# Design review: a nanobody against a DUF86 domain-containing protein

The starting design is a 116-residue nanobody (VHH) directed at a DUF86 domain-containing protein from Pseudomonadota. All structures and binding effects described here are computed, not measured.

Target sequence: MRLDVYQEETAQIARYQSEVLADARKKLASGEALSRLEQNGVLHALQVLVEYAIGKAKHLLKAAGQEIPISAYDTFVSLAAIEQIQSEQLDDWNRAVGLRNRIVHDYMNIRMNVVLELVRDKQYYFIVEFLLRPITQTK

Starting nanobody: EVKLVESGGGLVQPGGSLRLSCAASGSISSLLYAGWYRQTPGKQRDLVADIFKSGYTEYGDSVKGRFTISRDNTKNTVYLQMNSLKPEDTAVYYCYGRKTTRLKYWGQGTQVTVSS

Folding the sequences together gives this model.
Amino acid sequence: MRLDVYQEETAQIARYQSEVLADARKKLASGEALSRLEQNGVLHALQVLVEYAIGKAKHLLKAAGQEIPISAYDTFVSLAAIEQIQSEQLDDWNRAVGLRNRIVHDYMNIRMNVVLELVRDKQYYFIVEFLLRPITQTK
Amino acid sequence: EVKLVESGGGLVQPGGSLRLSCAASGSISSLLYAGWYRQTPGKQRDLVADIFKSGYTEYGDSVKGRFTISRDNTKNTVYLQMNSLKPEDTAVYYCYGRKTTRLKYWGQGTQVTVSS
């Protein structure tokens, strides 16, 4: 798939999922509780954002001629090493990958109040920014 | 470190306009996103608008269609154009920016008063 087509699809997903999370933030700000369905929608949006970010990081490494690590954690380490993300953000990326792993593998133990506070504080915005960032083509 | 300084607040009649500026002492290109919150006495800060490095924007429901956020990397400034102002827009407006989840920067605020 061409990187420009891939980037357009990725940006559309990022906008869509960011809007889902923005709707959740507005409901929380009004003092309303989220239903079970809405809570699952929040978890799904966060999972999709992180999974697309892992995929984009792999595409960027491949385009830079780098080896693609097996683990998602190492993928972002490699991306920081070639300066396509800030090393200061690696802790944020590690937490995002950890959250995605809990959503996928440890769903019944998710502390939803902690997740909703992360959403209220917009702590997912760095993922959205990364996904919206254009891919600079080289010749 | 980024320092943020707001300007452009003041007194305006209902239906009027104001443009707020947020000048950064460091490069705003280092911020993942920046934006504006507002606060009335005794209430929590409300989101007004966010702008991402990419230019993507989000607005609070009460200001959609009336306010426009923009950024100018060459002037190192984030702007908030406020049109069709209402008395409920009266608040202290705070500029903020975020580099990481831990690295947040807040301005000191600028008062906007909408009153006849």

Residues are numbered sequentially along each chain, not by an antibody scheme.

The nanobody sits on a mostly helical surface. Its CDR1 residues L32 and Y33 and CDR2 residues F52, K53, S54 and Y56 cover the target stretch from Y125 to L132. Binder D50, E58 and D61 form salt bridges with target K122, R25 and K26, respectively. In CDR3, R98 and K104 pair with target D121, K99 pairs with target E88, and T101 hydrogen-bonds to target D92.

Each round mutates the template, meaning the best design so far, and is compared with it. Mutations always refer to the nanobody.

## CDR3 and the CDR1–CDR2 surface

Round 1 combines Y33V and T101V. In the template, Y33 rests on target Y125, while T101 hydrogen-bonds to target D92 through side chain and backbone and touches Q123.

The modelled complex is about as tight as the template's, so neither mutation is kept. V33 still reaches target Y125. V101 gives up the side-chain hydrogen bond, keeps the backbone one and adds contact with target F126. Either both changes are neutral or they offset each other.

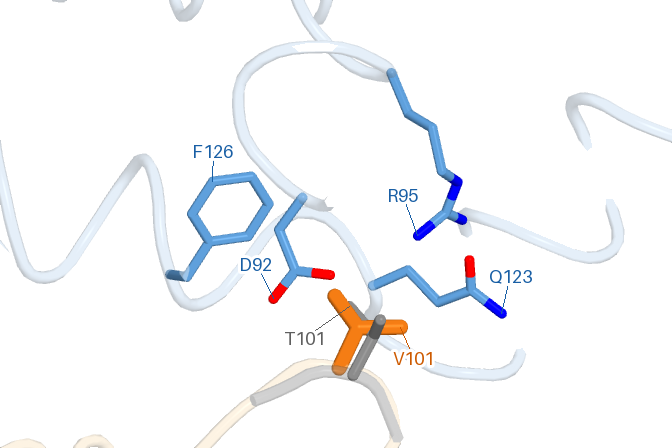
T101V with target D92, R95, Q123 and F126; close-ups show the old side chain in gray, the new one in orange and target residues in blue. Here and below, any dashes link polar atoms that lie close in one sampled model; only those that persist from model to model count as bonds in the text.

Round 2 tries K53H, replacing a lysine that lies against target E129.

Predicted engagement falls, and the mutation is dropped. H53 still touches E129, but binder D50 loses its packing against target Y125. A rigid, mostly neutral ring may suit this acidic neighbor less well than a flexible lysine, though the contacts give no clear explanation.

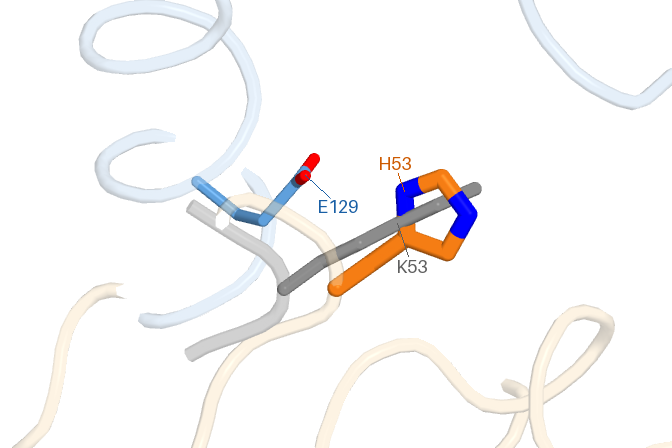
K53H beside target E129.

Round 3 makes T101H, at the threonine that bonds to target D92 and touches Q123.

The computed interaction loses a great deal of strength, and the template stays. H101 contacts target R95 and Q123 but has neither hydrogen bond to D92. Valine preserved the backbone bond, so the ring is probably too bulky to let the loop settle at the same place.

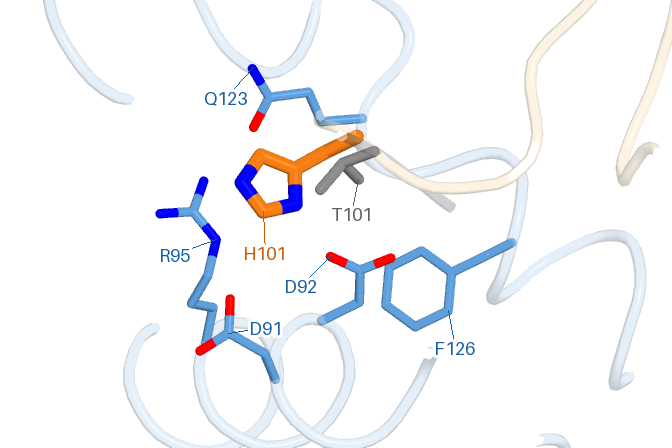
T101H among target D91, D92, R95, Q123 and F126.

## The CDR2 face

Round 4 pairs F52L with E58Q. F52 covers target Y125, V128 and E129, and E58 forms a salt bridge with target R25 and a hydrogen bond to Y125.

The variant's predicted grip is no tighter or looser, and it is set aside. L52 covers the same residues as the phenylalanine, suggesting that an aromatic ring is optional here. Q58 hydrogen-bonds to target E19 instead, and binder Y56 gains a hydrogen bond to target S18. These may compensate for the lost salt bridge.

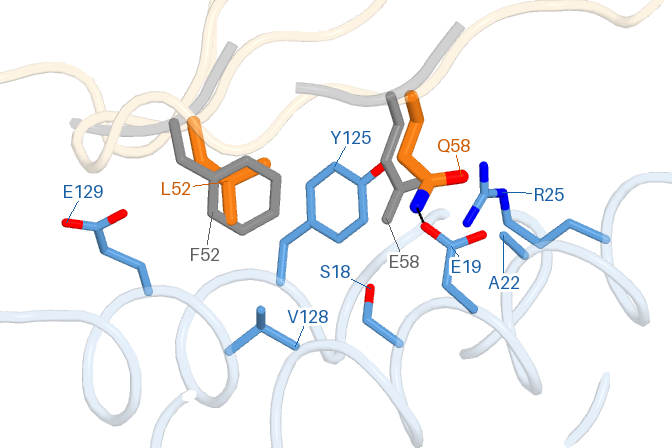
F52L and E58Q with target S18, E19, A22, R25, Y125, V128 and E129.

Round 5 introduces E58I and K99L, replacing the residues that form salt bridges with target R25 and E88, respectively.

The pair is expected to make little difference to binding and is not adopted. I58 leans on target Y125, L99 has no lasting contact, and binder T101 loses its backbone bond to target D92 while reaching F126. Neither salt bridge appears essential, perhaps because exposed charges are nearly as well satisfied by water.

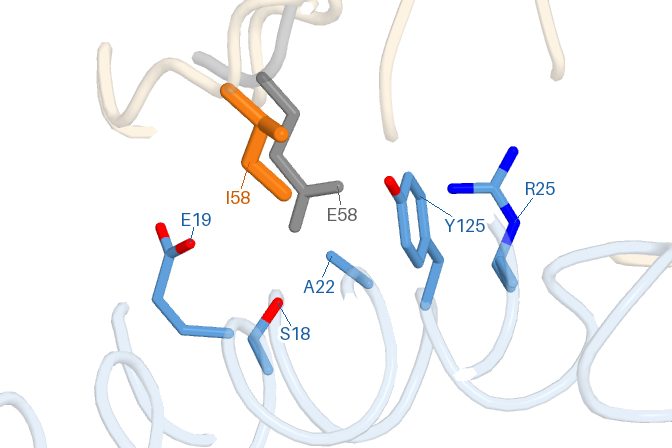
E58I with target S18, E19, A22, R25 and Y125.

Round 6 brings Y56P and Y59F. Y56 spans target R15 and L132, whereas Y59 has no consistent contact with the target.

The resulting complex is predicted to be looser, and both mutations are discarded. P56 only grazes L132, F59 stays out of contact, and binder D50 loses its hold on target Y125. Proline is the likelier cause, since it removes a broad ring and constrains the backbone, but it is not tested alone.

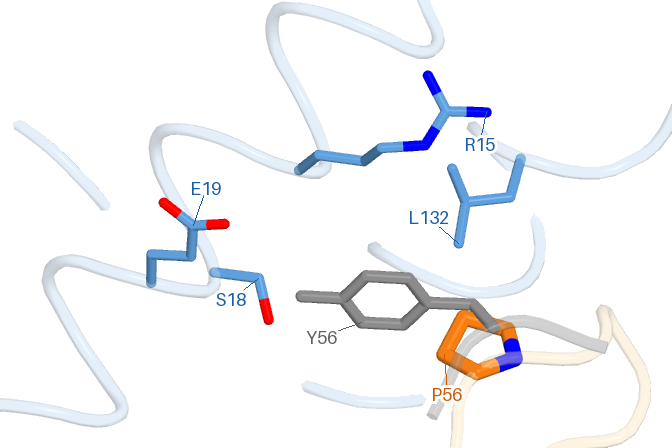
Y56P with target R15, S18, E19 and L132.

## Around target K122 and Y125

Round 7 combines Y33E and D50M. Both original residues contact target Y125, D50 with a hydrogen bond, and D50 also forms a salt bridge with target K122.

Modelled engagement is reduced, so the template is unchanged. E33 takes over the salt bridge to K122, M50 makes no stable contact, and the nanobody shifts, drawing F52 away from target V128 and E129. Relocating the charge apparently does not make up for the lost packing around Y125.

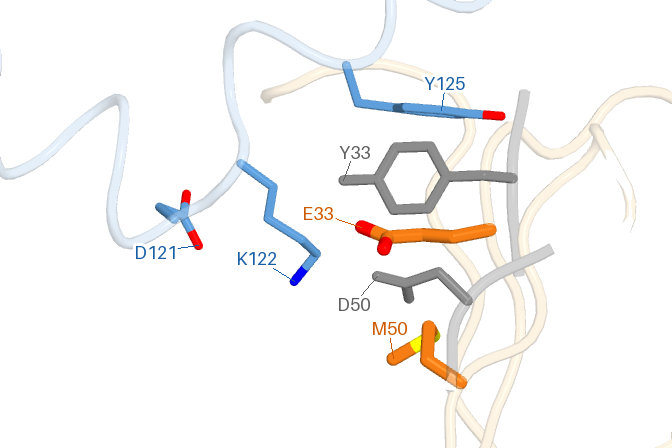
Y33E and D50M with target D121, K122 and Y125.

Round 8 tests D50V with K99N. D50 engages target K122 and Y125, and K99 pairs with target E88.

The predicted interaction is far weaker, and the variant is rejected. It has no reliably placed binding pose, so its contacts cannot be read. Losing the lysine was tolerated in round 5, which casts suspicion on valine at position 50, although asparagine or the combination could be responsible.

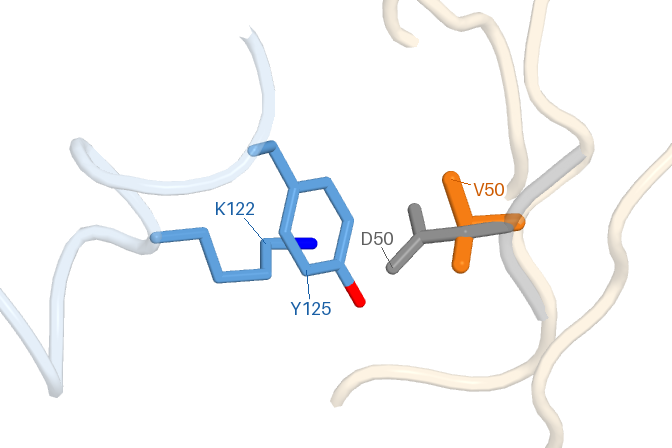
D50V near target K122 and Y125, with the variant superimposed on the template's pose.

Round 9 makes D50Q alone, again replacing the aspartate that bonds to target K122 and Y125.

The computed grip is about the same as before, and D50 stays. Q50 only brushes K122, but binder Y33 and F52 now lie against that lysine, and binder K53 forms a salt bridge with target E129. The charge at position 50 therefore seems dispensable. Polarity may matter more, given how the methionine and valine variants fare, though each carries a second mutation.

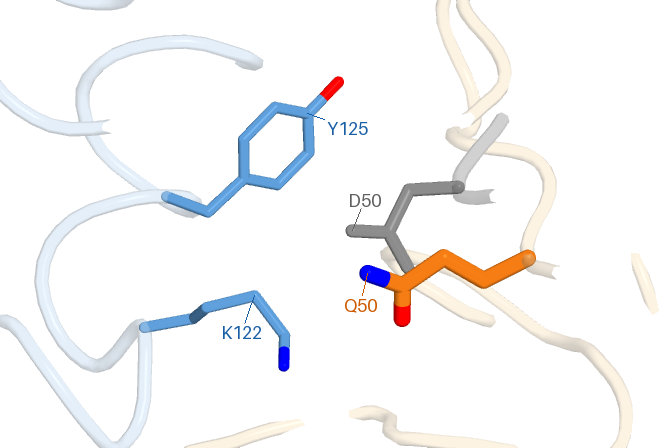
D50Q with target K122 and Y125.

Round 10 joins Y33K and E58I. Y33 rests on target Y125, and E58 bonds to both Y125 and target R25.

Together they are predicted to make the nanobody bind much worse, and neither is retained. No dependable pose emerges. Since E58I was tolerated in round 5, the lysine is the main suspect: it would put a positive charge near target K122 while the binder loses a negative one.

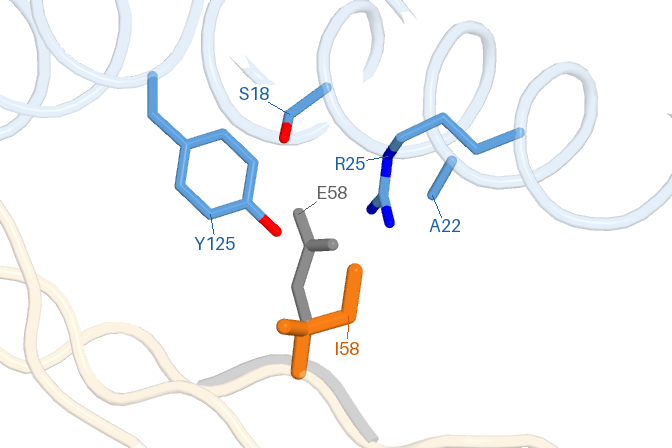
E58I near target S18, A22, R25 and Y125, with the variant superimposed on the template's pose.

Round 11 applies Y33L and T101Q, changing the tyrosine on target Y125 and the threonine at target D92 and Q123.

The modelled complex is much looser, and the template stands. L33 still touches Y125 and Q101 keeps the backbone bond to D92, but binder D50 loses its contacts with Y125. These modest changes do not explain so large a drop. Glutamine may be too long for position 101, in line with the histidine result, but leucine could also contribute.

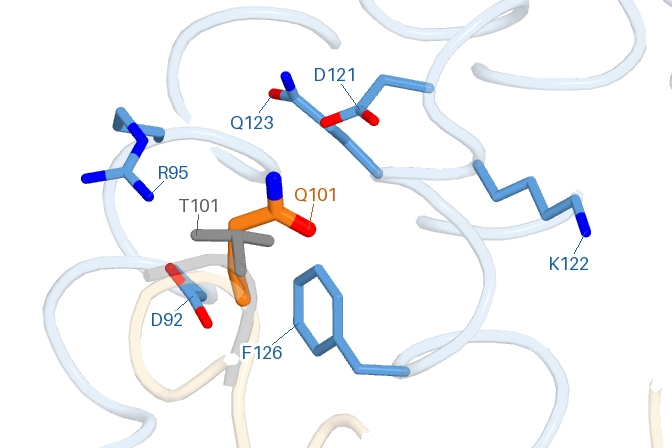
T101Q with target D92, R95, D121, K122, Q123 and F126.

Round 12 tries F52Y and E58S. F52 lies across target Y125, V128 and E129, while E58 links target R25 and Y125.

Predicted engagement drops sharply, and the pair is dropped. Y52 hydrogen-bonds to Y125 but leaves V128 and E129, S58 scarcely reaches Y125, and binder Y56 loses target R15. Other replacements at position 58 have been tolerated, so the added hydroxyl at 52 may be disrupting a nonpolar fit, though serine's short reach could matter too.

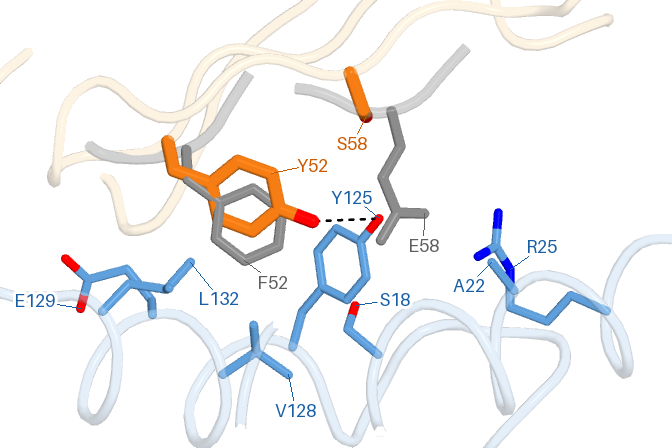
F52Y and E58S with target S18, A22, R25, Y125, V128, E129 and L132.

## The loops along target Q123 to R133

Round 13 makes T101V by itself. The threonine hydrogen-bonds to target D92 and touches Q123.

The interaction gains predicted strength, and this variant becomes the template. V101 keeps the backbone bond to D92 and nestles against target D92, Q123 and F126. Valine has nearly the shape of threonine, with a methyl in place of the hydroxyl, so it probably gains nonpolar contact without crowding the loop. In hindsight, Y33V seems to have masked this benefit in round 1.

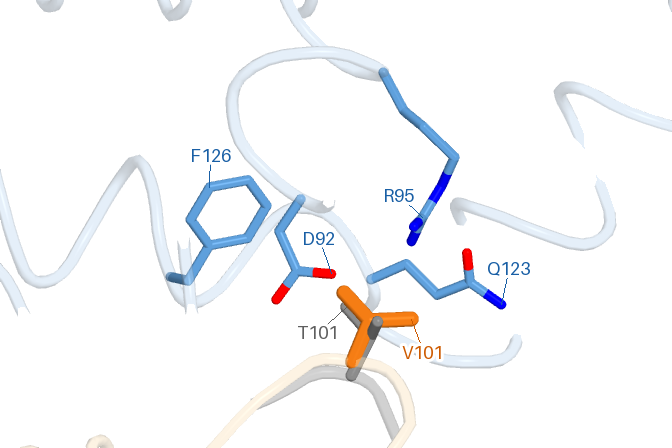
T101V with target D92, R95, Q123 and F126.

Round 14 combines L32Y and F52L. In the current template, L32 touches target Q89 and F126, and F52 covers target Y125, V128, E129 and L132.

The modelled grip tightens, and both mutations are carried forward. Y32 spreads over Y125, F126 and E129, while L52 retains Y125, V128 and E129. Binder E58 gains a salt bridge to target K122, although binder Y37 and D50 lose hydrogen bonds. A larger ring at 32 and a smaller side chain at 52 may fit the helix better together, but neither is isolated.

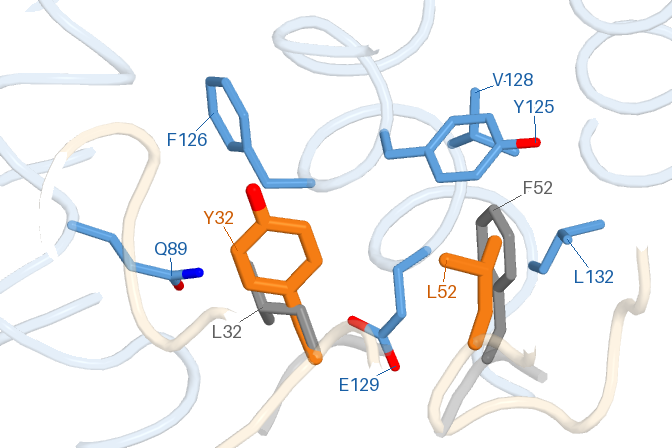
F52L and L32Y with target Q89, Y125, F126, V128, E129 and L132.

Round 15 introduces L52Y and R98W. L52 sits on target Y125, V128 and E129, and R98 holds target D121 through a salt bridge and a hydrogen bond to its backbone.

The computed effect is much worse binding, so the template is kept. W98 lies against target K122 and Y125 in place of the D121 bonds. The pose shifts, Y52 loses Y125, and binder Y32 comes off target Y125 and F126. Either mutation could be responsible, though tyrosine at 52 also accompanied the large loss in round 12.

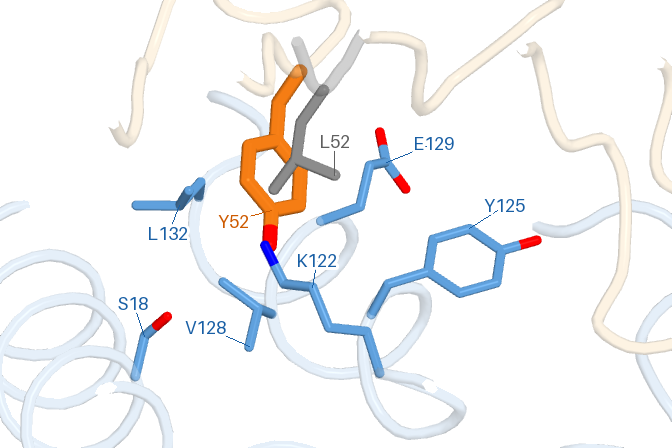
L52Y with target S18, K122, Y125, V128, E129 and L132.

Round 16 pairs Y33V with S54Q. Y33 contacts target Y125, and S54 touches target L132.

The complex is predicted to be tighter, and the pair enters the template. V33 stays on Y125. Q54 hydrogen-bonds to target E129 and extends along L132 and R133. Binder K53 gains a salt bridge to E129, though it also nears the like charge of R133. Glutamine's reach may help, and valine may fit better now that its neighbors have changed, but their shares cannot be separated.

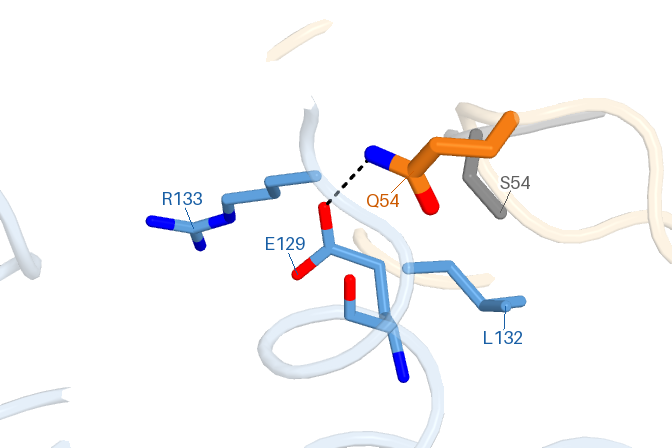
S54Q with target E129, L132 and R133.

Round 17 makes K53A and Q54A. Both original residues bond to target E129; K53 lies close to target R133, and Q54 touches L132 and R133.

Predicted engagement is comparable to the template's, and the alanines are not kept. Both still touch E129, and A54 reaches L132, while binder Y56 loses contact with target S18 and Y125. The polar bonds here seem to add little overall, or their loss is offset by relieving repulsion from R133. This cautions against crediting the previous gain to the Q54 hydrogen bond.

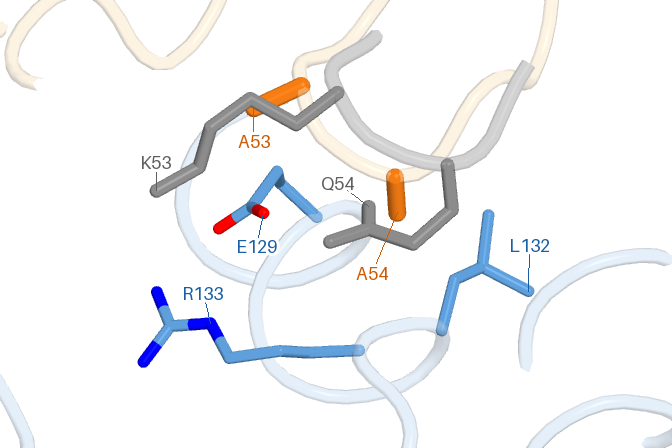
Q54A and K53A with target E129, L132 and R133.

## The whole interface

The best design is the round 16 variant, carrying L32Y, Y33V, F52L, S54Q and T101V. It is predicted to bind far better than the starting nanobody, with a confidently modelled interface.

Final nanobody: EVKLVESGGGLVQPGGSLRLSCAASGSISSLYVAGWYRQTPGKQRDLVADILKQGYTEYGDSVKGRFTISRDNTKNTVYLQMNSLKPEDTAVYYCYGRKTVRLKYWGQGTQVTVSS

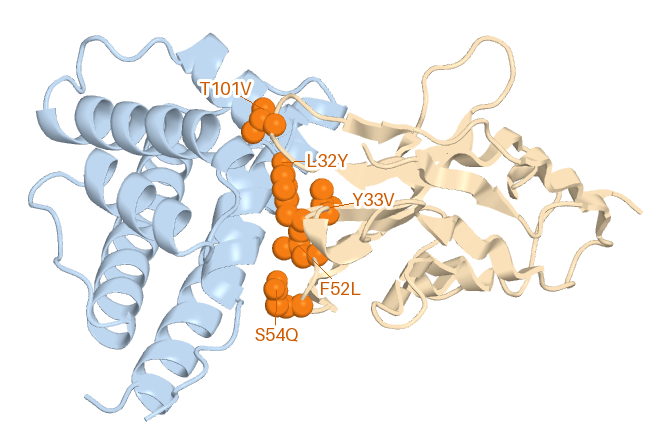
The final complex, with the target in pale blue, the nanobody in pale orange and the side chains that differ from the start as orange spheres.

## What this target wants

The predictions favor close, largely nonpolar coverage of target Y125, F126, V128, E129 and L132. The best combination has tyrosine at binder position 32, valine at 33 and leucine at 52, with Y56 bridging toward target R15 and S18. These choices come from paired mutations and appear to depend on their neighbors. The clearest single preference is valine at 101, small enough to keep the backbone bond to target D92 and nonpolar enough to suit F126.

Around this core, the models support keeping a polar residue at binder position 50 near target K122, and R98 and K104 opposite target D121, although K104 is untested and R98 is changed only in a pair. Binder positions 53, 54, 58 and 99 are more forgiving, and their salt bridges or hydrogen bonds can be given up in some combinations without a predicted loss.

The predictions argue directly against histidine at 53 or 101. With less certainty, because each comes with another mutation, they also disfavor glutamine at 101, a charge or leucine at 33, a hydrophobic residue at 50, tyrosine at 52, proline at 56 and tryptophan at 98.